# A minibinder on a streptococcal universal stress protein, mutation by mutation

The target is a universal stress protein from Streptococcus, a member of a widespread family linked to survival under stress. The binder is a 75-residue minibinder.

Target sequence: MTQQKYENIMVAVDGSREAELAFEKGVNVALRNASRLTIAHVIDTRALQSVSTFDAEVYEDLQEEAQKLMTEYKEKAQKAGVKYVDVVIELGNPKTLLSTDIPDEHKVDLIMVGATGLNAFERLLVGSSSEYILRHAKVDLLVVRDKEKTF

Starting binder sequence: DDDEDEKDIIRIILDSGDGDDEEAEEFKKEFKEILDKYKLTPYLSIENDDGDNYLILAMKRKDLIRLIDLAKKNQ

In silico complex, binder last:
Amino acid sequence: MTQQKYENIMVAVDGSREAELAFEKGVNVALRNASRLTIAHVIDTRALQSVSTFDAEVYEDLQEEAQKLMTEYKEKAQKAGVKYVDVVIELGNPKTLLSTDIPDEHKVDLIMVGATGLNAFERLLVGSSSEYILRHAKVDLLVVRDKEKTF
Amino acid sequence: DDDEDEKDIIRIILDSGDGDDEEAEEFKKEFKEILDKYKLTPYLSIENDDGDNYLILAMKRKDLIRLIDLAKKNQ
């Protein structure tokens, strides 16, 4: 990894424990590479598409919650010393947005994600979100595992 | 174009933990056995970065997609 220099690293966050671990590693990797850090969050609108009417209050609550989450991550990365932190909030399908759209638009050259249960190596290949990113991403992928799990 | 093959290579980096080198080598061995099962010989190595061990898998995207498809069929 240090043999490959990355210029813009993307970390996908959603408030989960896996995403927290990936973010923490992403800050360290960004510091070691002197790279930009792009923190990405996707508001998954697929559940909203099943509703015939759109509730503006629910939508605004989701965006406010996302903004609060992203502000906290940005501040933490800046306090750790990352010089260039970009925050991206998008609405839509997380799989397509995280694997291609956001990385292409922001010139990302490393995607970082957290994963649960990577003690069985074939499971990386068949997890729903990780599998999609593996198939479609055009850049390198770093998978961060939960270090607190015992073997 | 032959140079196109290097542009299509993607690296999958697995954080193997901050444990000792023995754990990382066992991780690599297990992954190599899986790759051999599917008759794939991608680049596979352990790289240390500031005390952290990473398992690096590098292959052409089309080979990665084939690996994923084969792994799903064997579930």
């Amino acid at each position: 990894m240090t043999q490959q220099k990355y210029e813009n690293i993307m970390v996908a966050v959603d408030g989960s424990r896996e995403a927290e671990l990936a973010f923490e590693k992403g800050v360290n990797v960004a510091l070691r590479n002197a790279s930009r850090l792009t923190i990405a969050h996707v508001i998954d609108t697929r559940a909203l598409q099943s509703v015939s009417t759109f509730d503006a209050e629910v939508y605004e609550d989701l965006q406010e919650e996302a903004q609060k989450l992203m502000t906290e991550y940005k501040e933490k990365a800046q306090k750790a010393g990352v010089k260039y932190v970009d925050v991206v909030i998008e609405l839509g399908n997380p799989k397509t947005l995280l694997s291609t759209d956001i990385p292409d638009e922001h010139k990302v050259d490393l995607i970082m994600v957290g994963a649960t249960g990577l003690n069985a190596f074939e499971r990386l290949l068949v997890g729903s979100s990780s599998e999609y990113i593996l198939r479609h991403a055009k850049v390198d992928l770093l998978v961060v595992r939960d270090k607190e799990k015992t073997f | 174009d032959d140079d196109e093959d290097e542009k299509d290579i993607i690296r999958i980096i697995l954080d193997s933990g901050d444990g000792d080198d023995e754990e990382a080598e066992e991780f690599k061995k297990e992954f190599k056995e899986i790759l051999d099962k599917y008759k794939l010989t991608p680049y596979l190595s352990i790289e240390n970065d500031d005390g952290d061990n990473y398992l690096i898998l590098a292959m052409k995207r089309k080979d990665l997609i084939r690996l994923i498809d084969l792994a799903k069929k064997n579930q």

The site centres on the target strand from D140 to R145. Around it lie nonpolar helix residues (F121, L124, L125, L134) and charged ones: basic K25, R32, R135, R145 and K147, acidic E122 and E131. The binder's first strand pairs with the target strand, while its two helices cover much of the nonpolar surface.

Each mutant is built on the baseline, the best design so far, and replaces it only if predicted to bind better. Both the structures and the verdicts on binding come from computation, not from measurement.

## I13→V and L67→A

I13, in the binder's first strand, lies against the target's M1 and L142, and its backbone pairs with L141 and V143. L67, in the second helix, rests on the target's L125. Both mutations shorten a nonpolar side chain.

The double mutant is predicted to impair binding, so the starting design remains the baseline. V13 keeps the backbone pairing and L142 but loses M1, and A67 no longer reaches the target. The likely reason is lost nonpolar contact, though the two mutations cannot be separated.

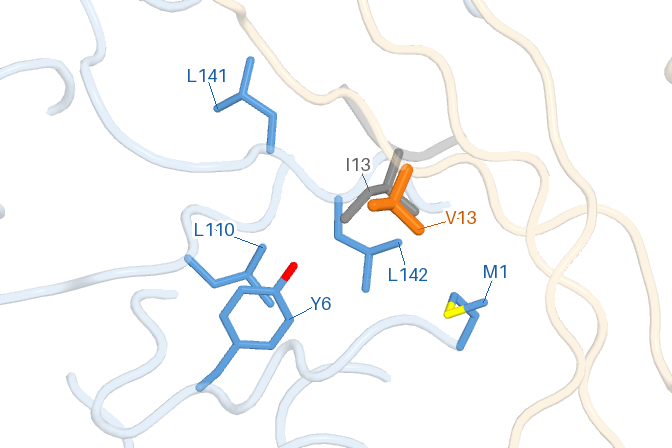
I13→V beside the target's M1, L141 and L142, with the old side chain gray, the new one orange and the target's residues blue. Throughout, dashed lines are the polar contacts of just the one model drawn; the discussion ignores those that don't recur across predictions.

## D15→E and G17→D

Binder D15, in the first strand, forms salt bridges with the target's K25 and K147. G17, further along, has only slight contact with K147. One mutation lengthens an acid; the other adds one.

Predicted binding is weaker, and the baseline stays. E15 holds K25 but lets go of K147, while D17 gains a salt bridge with R145. Elsewhere, binder Y38 loses its hydrogen bond to E122 and binder I68 its contact with L125. The longer acid may fit less well at position 15, but the contacts do not settle which mutation matters.

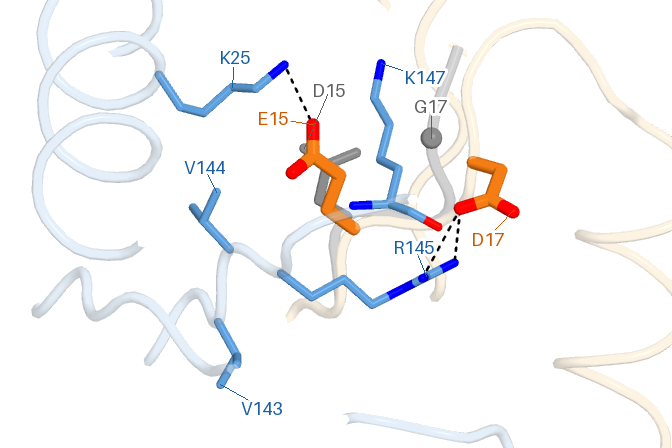
D15→E and G17→D near the target's K25, R145 and K147.

## F27→L, S45→Y and A71→I

Binder F27, in the first helix, grazes the target's L118. S45, in the second strand, has no lasting contact. A71, in the second helix, sits against L125 with its small side chain.

This triple mutant is predicted to improve binding and becomes the new baseline. I71 now covers the target's E122, L125 and V126, whereas L27 only brushes R145 and Y45 touches nothing. Elsewhere, binder D52 gains a salt bridge with R32, while R11 loses its hydrogen bond to Q4. The larger nonpolar side chain at 71 is the likeliest contributor, but it is not tested alone.

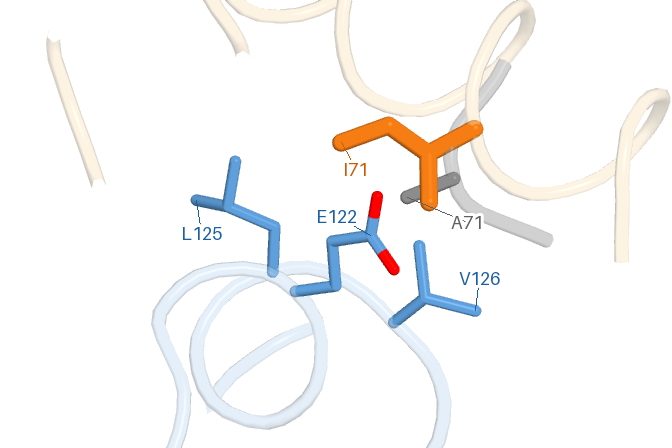
A71→I facing the target's E122, L125 and V126.

## S16→V

S16 lies in the binder's first strand, where it makes only glancing contact with the target's R145. The mutation replaces a small polar side chain with a larger nonpolar one.

The mutation is predicted to stabilize the complex, and V16 joins the baseline. Its backbone now hydrogen-bonds to R145 and K147, and binder L14 shifts from L124 to R145. As this is a single mutation, the predicted gain belongs to it. The new bonds come from the backbone, however, so the contacts do not show how the valine side chain helps.

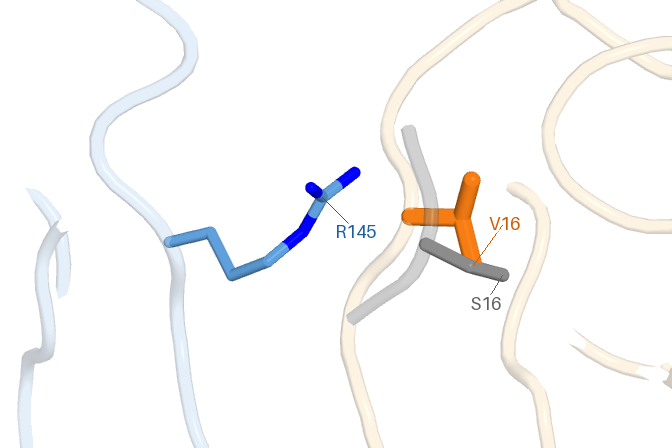
S16→V beside the target's R145.

## I13→K and E30→H

In the current baseline, binder I13 still pairs through its backbone with the target's L141 and V143, and its side chain lies on L142. E30, in the first helix, lightly touches N119. The mutations put a charged lysine at 13 and histidine at 30.

The pair is predicted to destabilize the complex, and the baseline is kept. K13 retains the strand pairing and the contact with L142, but V16 loses both of its backbone hydrogen bonds. H30 makes no lasting contact. A charged group beside nonpolar L142 is a plausible cause, though H30 may share the blame.

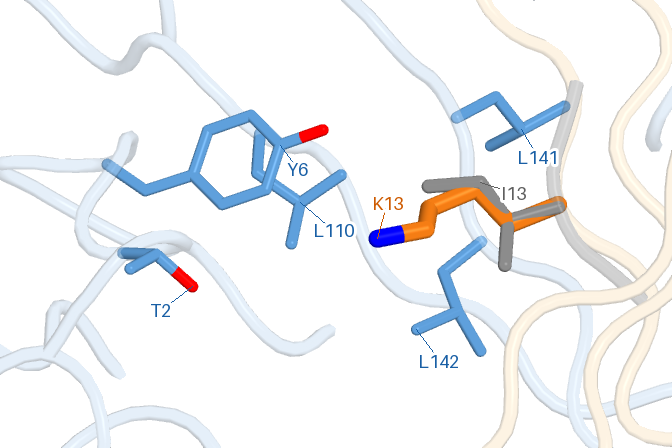
I13→K near the target's L110, L141 and L142.

## D1→W, D49→L and L57→M

D1, at the binder's start, touches nothing on the target. D49, in the second strand, comes only loosely near R32, and L57, in the third, has slight contact with F121.

Predicted binding is about unchanged, so the baseline is not replaced. L49 lies along the target's R32, M57 settles on F121, and W1 remains free of the target. Meanwhile, binder D50 loses its contact with R32. Leucine can touch arginine's side chain but cannot answer its charge, so gains and losses may cancel.

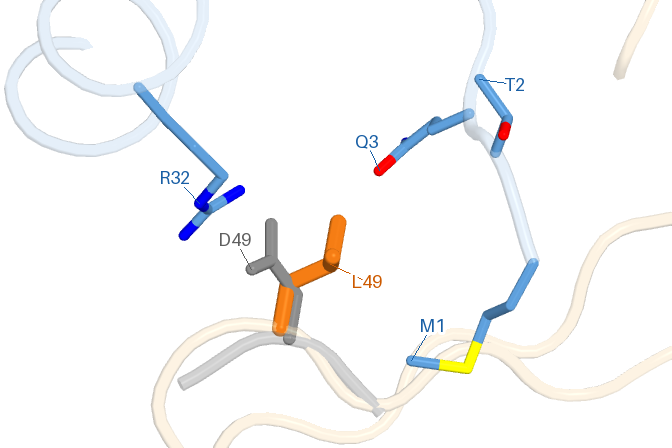
D49→L beside the target's M1 and R32.

## I13→V and I71→G

Here I13, paired with the target strand and resting on L142, again becomes valine. I71, which covers the target's L125 and V126 from the second helix, becomes glycine.

Predicted binding is far weaker, and the baseline holds. V13 keeps every contact listed for I13. G71 retains only a faint touch on E122, and nearby binder residues L64 and L67 lose L134 and L125. Glycine has no side chain to cover this nonpolar patch, which probably accounts for much of the loss, although V13 may add to it.

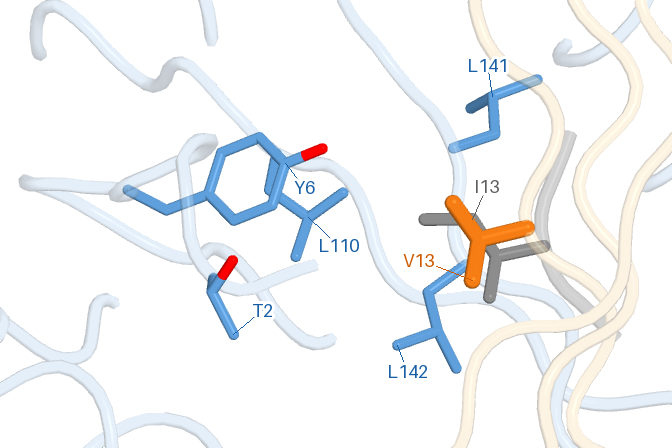
I13→V near the target's L110, L141 and L142.

## I13→L and I68→V

This mutant keeps position 13 nonpolar but changes its shape. It also shortens I68, a second-helix residue that lies against the target's E131, L134 and R135.

The two mutations together are predicted to impair binding; the baseline does not change. L13 preserves the strand pairing and the contact with L142. V68 reaches L125 and E131 but no longer L134 or R135. The shorter side chain at 68 may cover too little of the helix, but a contribution from L13 cannot be excluded.

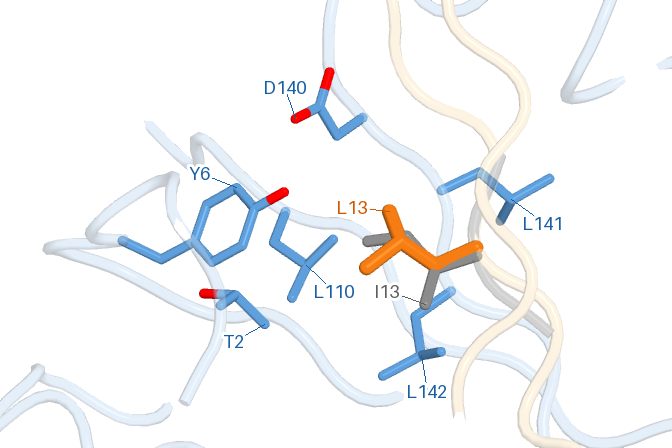
I13→L near the target's D140, L141 and L142.

## R11→L and L64→Y

R11, in the binder's first strand, makes backbone hydrogen bonds to the target's D140 and L141 and lies against D140. L64, in the second helix, rests on L134. The mutations remove a charge at 11 and introduce a larger, aromatic side chain at 64.

The result is a large predicted loss of binding, and the baseline stays in place. L11 keeps the contacts of R11, and Y64 even adds a hydrogen bond to the backbone of L134 and a contact with L141. Around them, binder I10, I12 and L14 lose their contacts with V139, L134 and R145. The contacts do not explain so large a drop, or which mutation causes it.

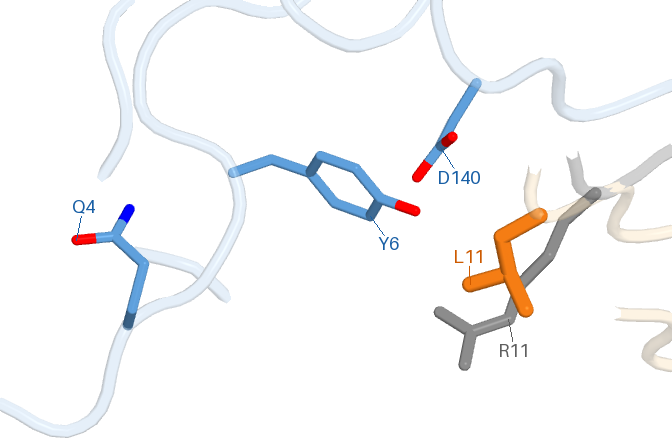
R11→L beside the target's Q4, Y6 and D140.

## E47→K and L64→R

E47, in the binder's second strand, skims the target's T2 and Q3. L64 lies on L134, as before. Both positions receive a positive charge.

This mutant is predicted to bind less well than the baseline, which is retained. K47 contacts M1, and R64 hydrogen-bonds to the backbone of L134 and A137. Binder R61, however, loses its own bond to the backbone of A137. Replacing a nonpolar side chain with a charged one beside L134, and near the basic R135, may be unfavorable; K47's share is unknown.

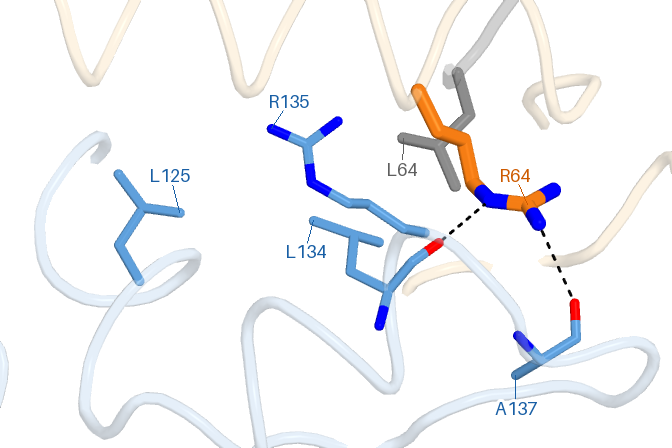
L64→R near the target's L134, R135 and A137.

## R11→S, D20→F and F31→M

Binder R11 is paired with D140 and L141 of the target. D20, in a loop, has no lasting contact, and F31, in the first helix, rests on F121.

The triple mutant is predicted to preserve binding at about the same level, so the baseline is unchanged. S11 keeps the same contacts, F20 remains clear of the target, and M31 covers both F121 and L125. Binder I34 loses F121 in exchange. The hydrogen bonds at position 11 come from the backbone, which may be why serine can keep them.

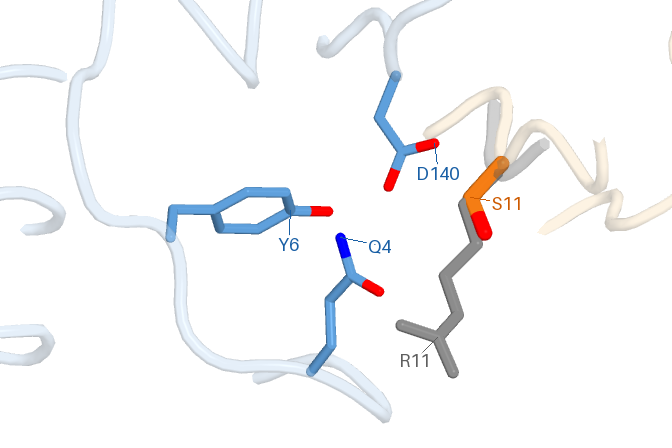
R11→S beside the target's Q4, Y6 and D140.

## E47→S

E47 has only slight contact with the target's T2 and Q3. This single mutation removes its charge and shortens it.

No real change in binding is predicted, and E47 stays in the baseline. S47 still grazes T2. With so little contact to begin with, the side chain probably contributes little here.

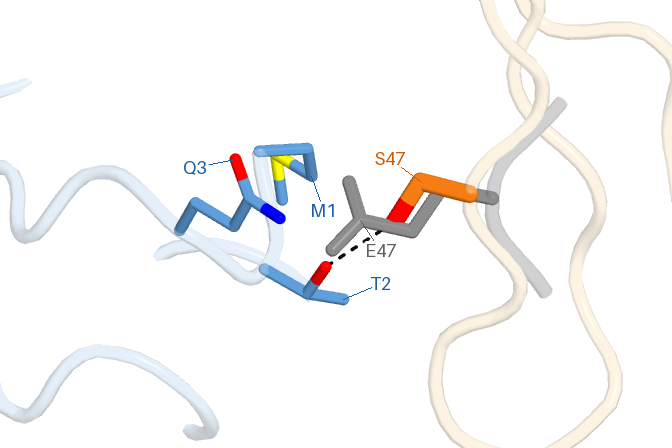
E47→S near the target's M1, T2 and Q3.

## D20→E

D20 sits in a binder loop without lasting contact with the target. The mutation keeps the negative charge and lengthens the side chain.

Predicted binding is essentially the same, so the baseline remains as it is. E20 does not reach the target either, and the only listed shift is binder I10 moving from V139 to K138. Adding length alone to this acid seems to bring nothing.

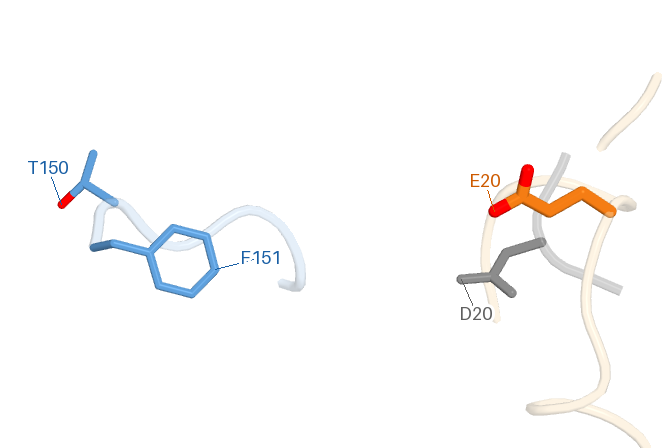
D20→E near the target's T150 and F151.

## D18→Y and D20→M

D18, at the end of the binder's first strand, has a weak contact with the target's K147. D20 has none. Both acids are replaced, one by an aromatic residue and one by a flexible nonpolar residue.

The pair is predicted to improve binding and becomes the new baseline. M20 now lies against K147, while Y18 makes no lasting contact. Binder D49 gains a backbone hydrogen bond to R32, but E23 loses its salt bridge with K147. Nonpolar contact between M20 and the long side chain of K147 may help, though Y18 is not tested separately.

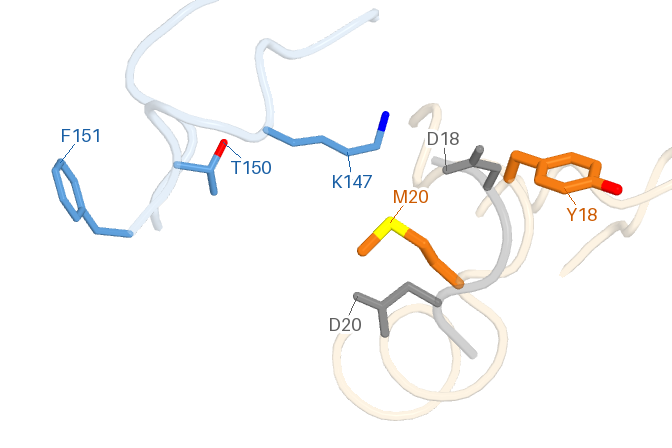
D18→Y and D20→M near the target's K147, T150 and F151.

## L14→A, D15→Q and K72→A

In the first strand, binder L14 lightly touches the target's L118, V143 and R145, and D15 forms a salt bridge with K25. In the second helix, K72 bridges to E131 but also sits near the like-charged R135.

Predicted binding falls sharply, and the baseline is kept. A14 touches F121, Q15 keeps its backbone pairing with V143 but loses the salt bridge, and A72 retains only V126. The loss of two opposite-charge pairs is a likely factor, but the shortened L14 is changed at the same time.

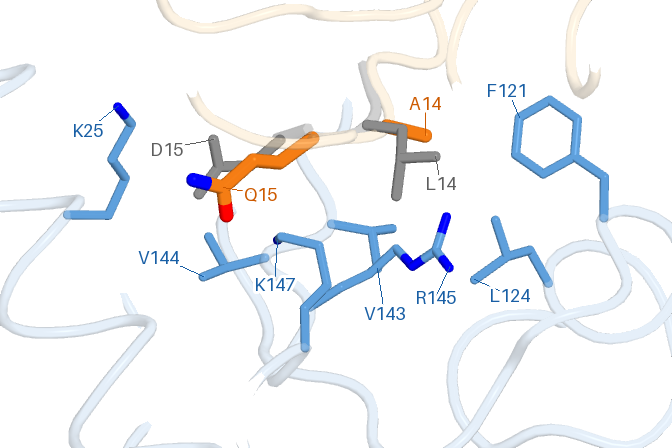
L14→A and D15→Q near the target's K25, F121, V143 and R145.

## E23→Y and Y45→F

E23, in the binder's first helix, forms a salt bridge with the target's R145. Y45, in the second strand, has no lasting contact. The first mutation trades charge for an aromatic ring; the second removes a hydroxyl group.

The double mutant is predicted to bind about as well as the baseline, which therefore stays. Y23 lightly touches R145, T150 and F151, and F45 touches nothing. The aromatic side chain's wider, weaker contact may offset the lost charge pair.

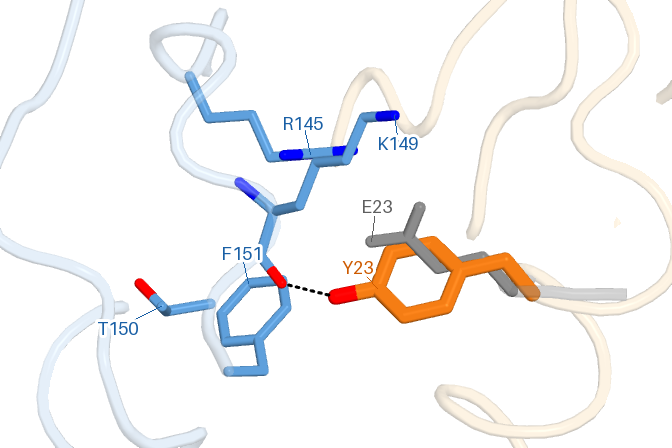
E23→Y near the target's R145, T150 and F151.

## L64→F

L64, in the binder's second helix, rests on the target's L134. This mutation, made alone, swaps it for a larger, aromatic side chain.

Binding is predicted to hold steady, and L64 is retained. F64 leaves L134 for a light contact with L125, while binder I12 gains L124 and I68 gains L125. Staying nonpolar may be enough here, as neighboring residues take up some of the contact.

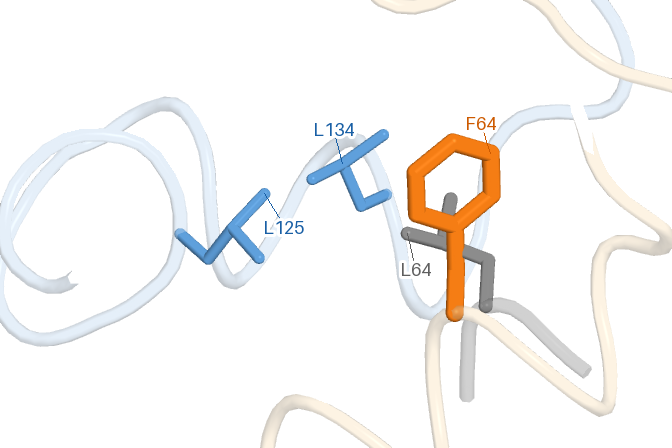
L64→F near the target's L125 and L134.

## The final design

The overall best is the mutant carrying D18→Y and D20→M on top of S16→V, F27→L, S45→Y and A71→I. It is predicted to bind far more strongly than the starting design.

Final binder sequence: DDDEDEKDIIRIILDVGYGMDEEAEELKKEFKEILDKYKLTPYLYIENDDGDNYLILAMKRKDLIRLIDLIKKNQ

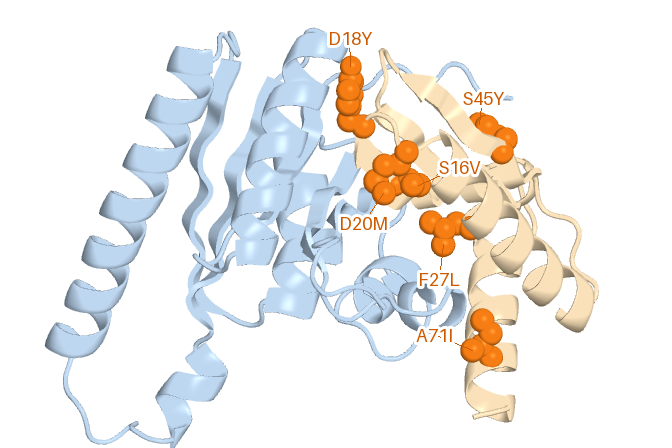
The whole final complex, with the target pale blue, the binder pale orange and the side chains that differ from the start shown as orange spheres.

## What this target wants from a binder

The predictions favor a first strand that pairs with the target's D140 to R145. Position 13 sits at its centre, and isoleucine is the safest choice: every mutant with valine, leucine or lysine there is predicted to be worse, though always alongside a second mutation. Valine at 16 has the clearest support, having been tested alone.

The second helix needs nonpolar side chains over L125, V126 and L134. Isoleucine at 71 and 68 and leucine at 67 suit this surface, and the mutants that shorten them do worse, again in combinations. Position 64 accepts phenylalanine; arginine and tyrosine appear only in weaker mutants.

For charge, the predictions favor keeping aspartate at 15 opposite K25 and lysine at 72 opposite E131, although neither is isolated. Methionine at 20 looks useful beside K147. Positions 23 and 47 are more forgiving, as E23→Y and E47→S show.

What to avoid, then, is trimming the nonpolar helix face, placing charge against it, or giving up several contacts at once.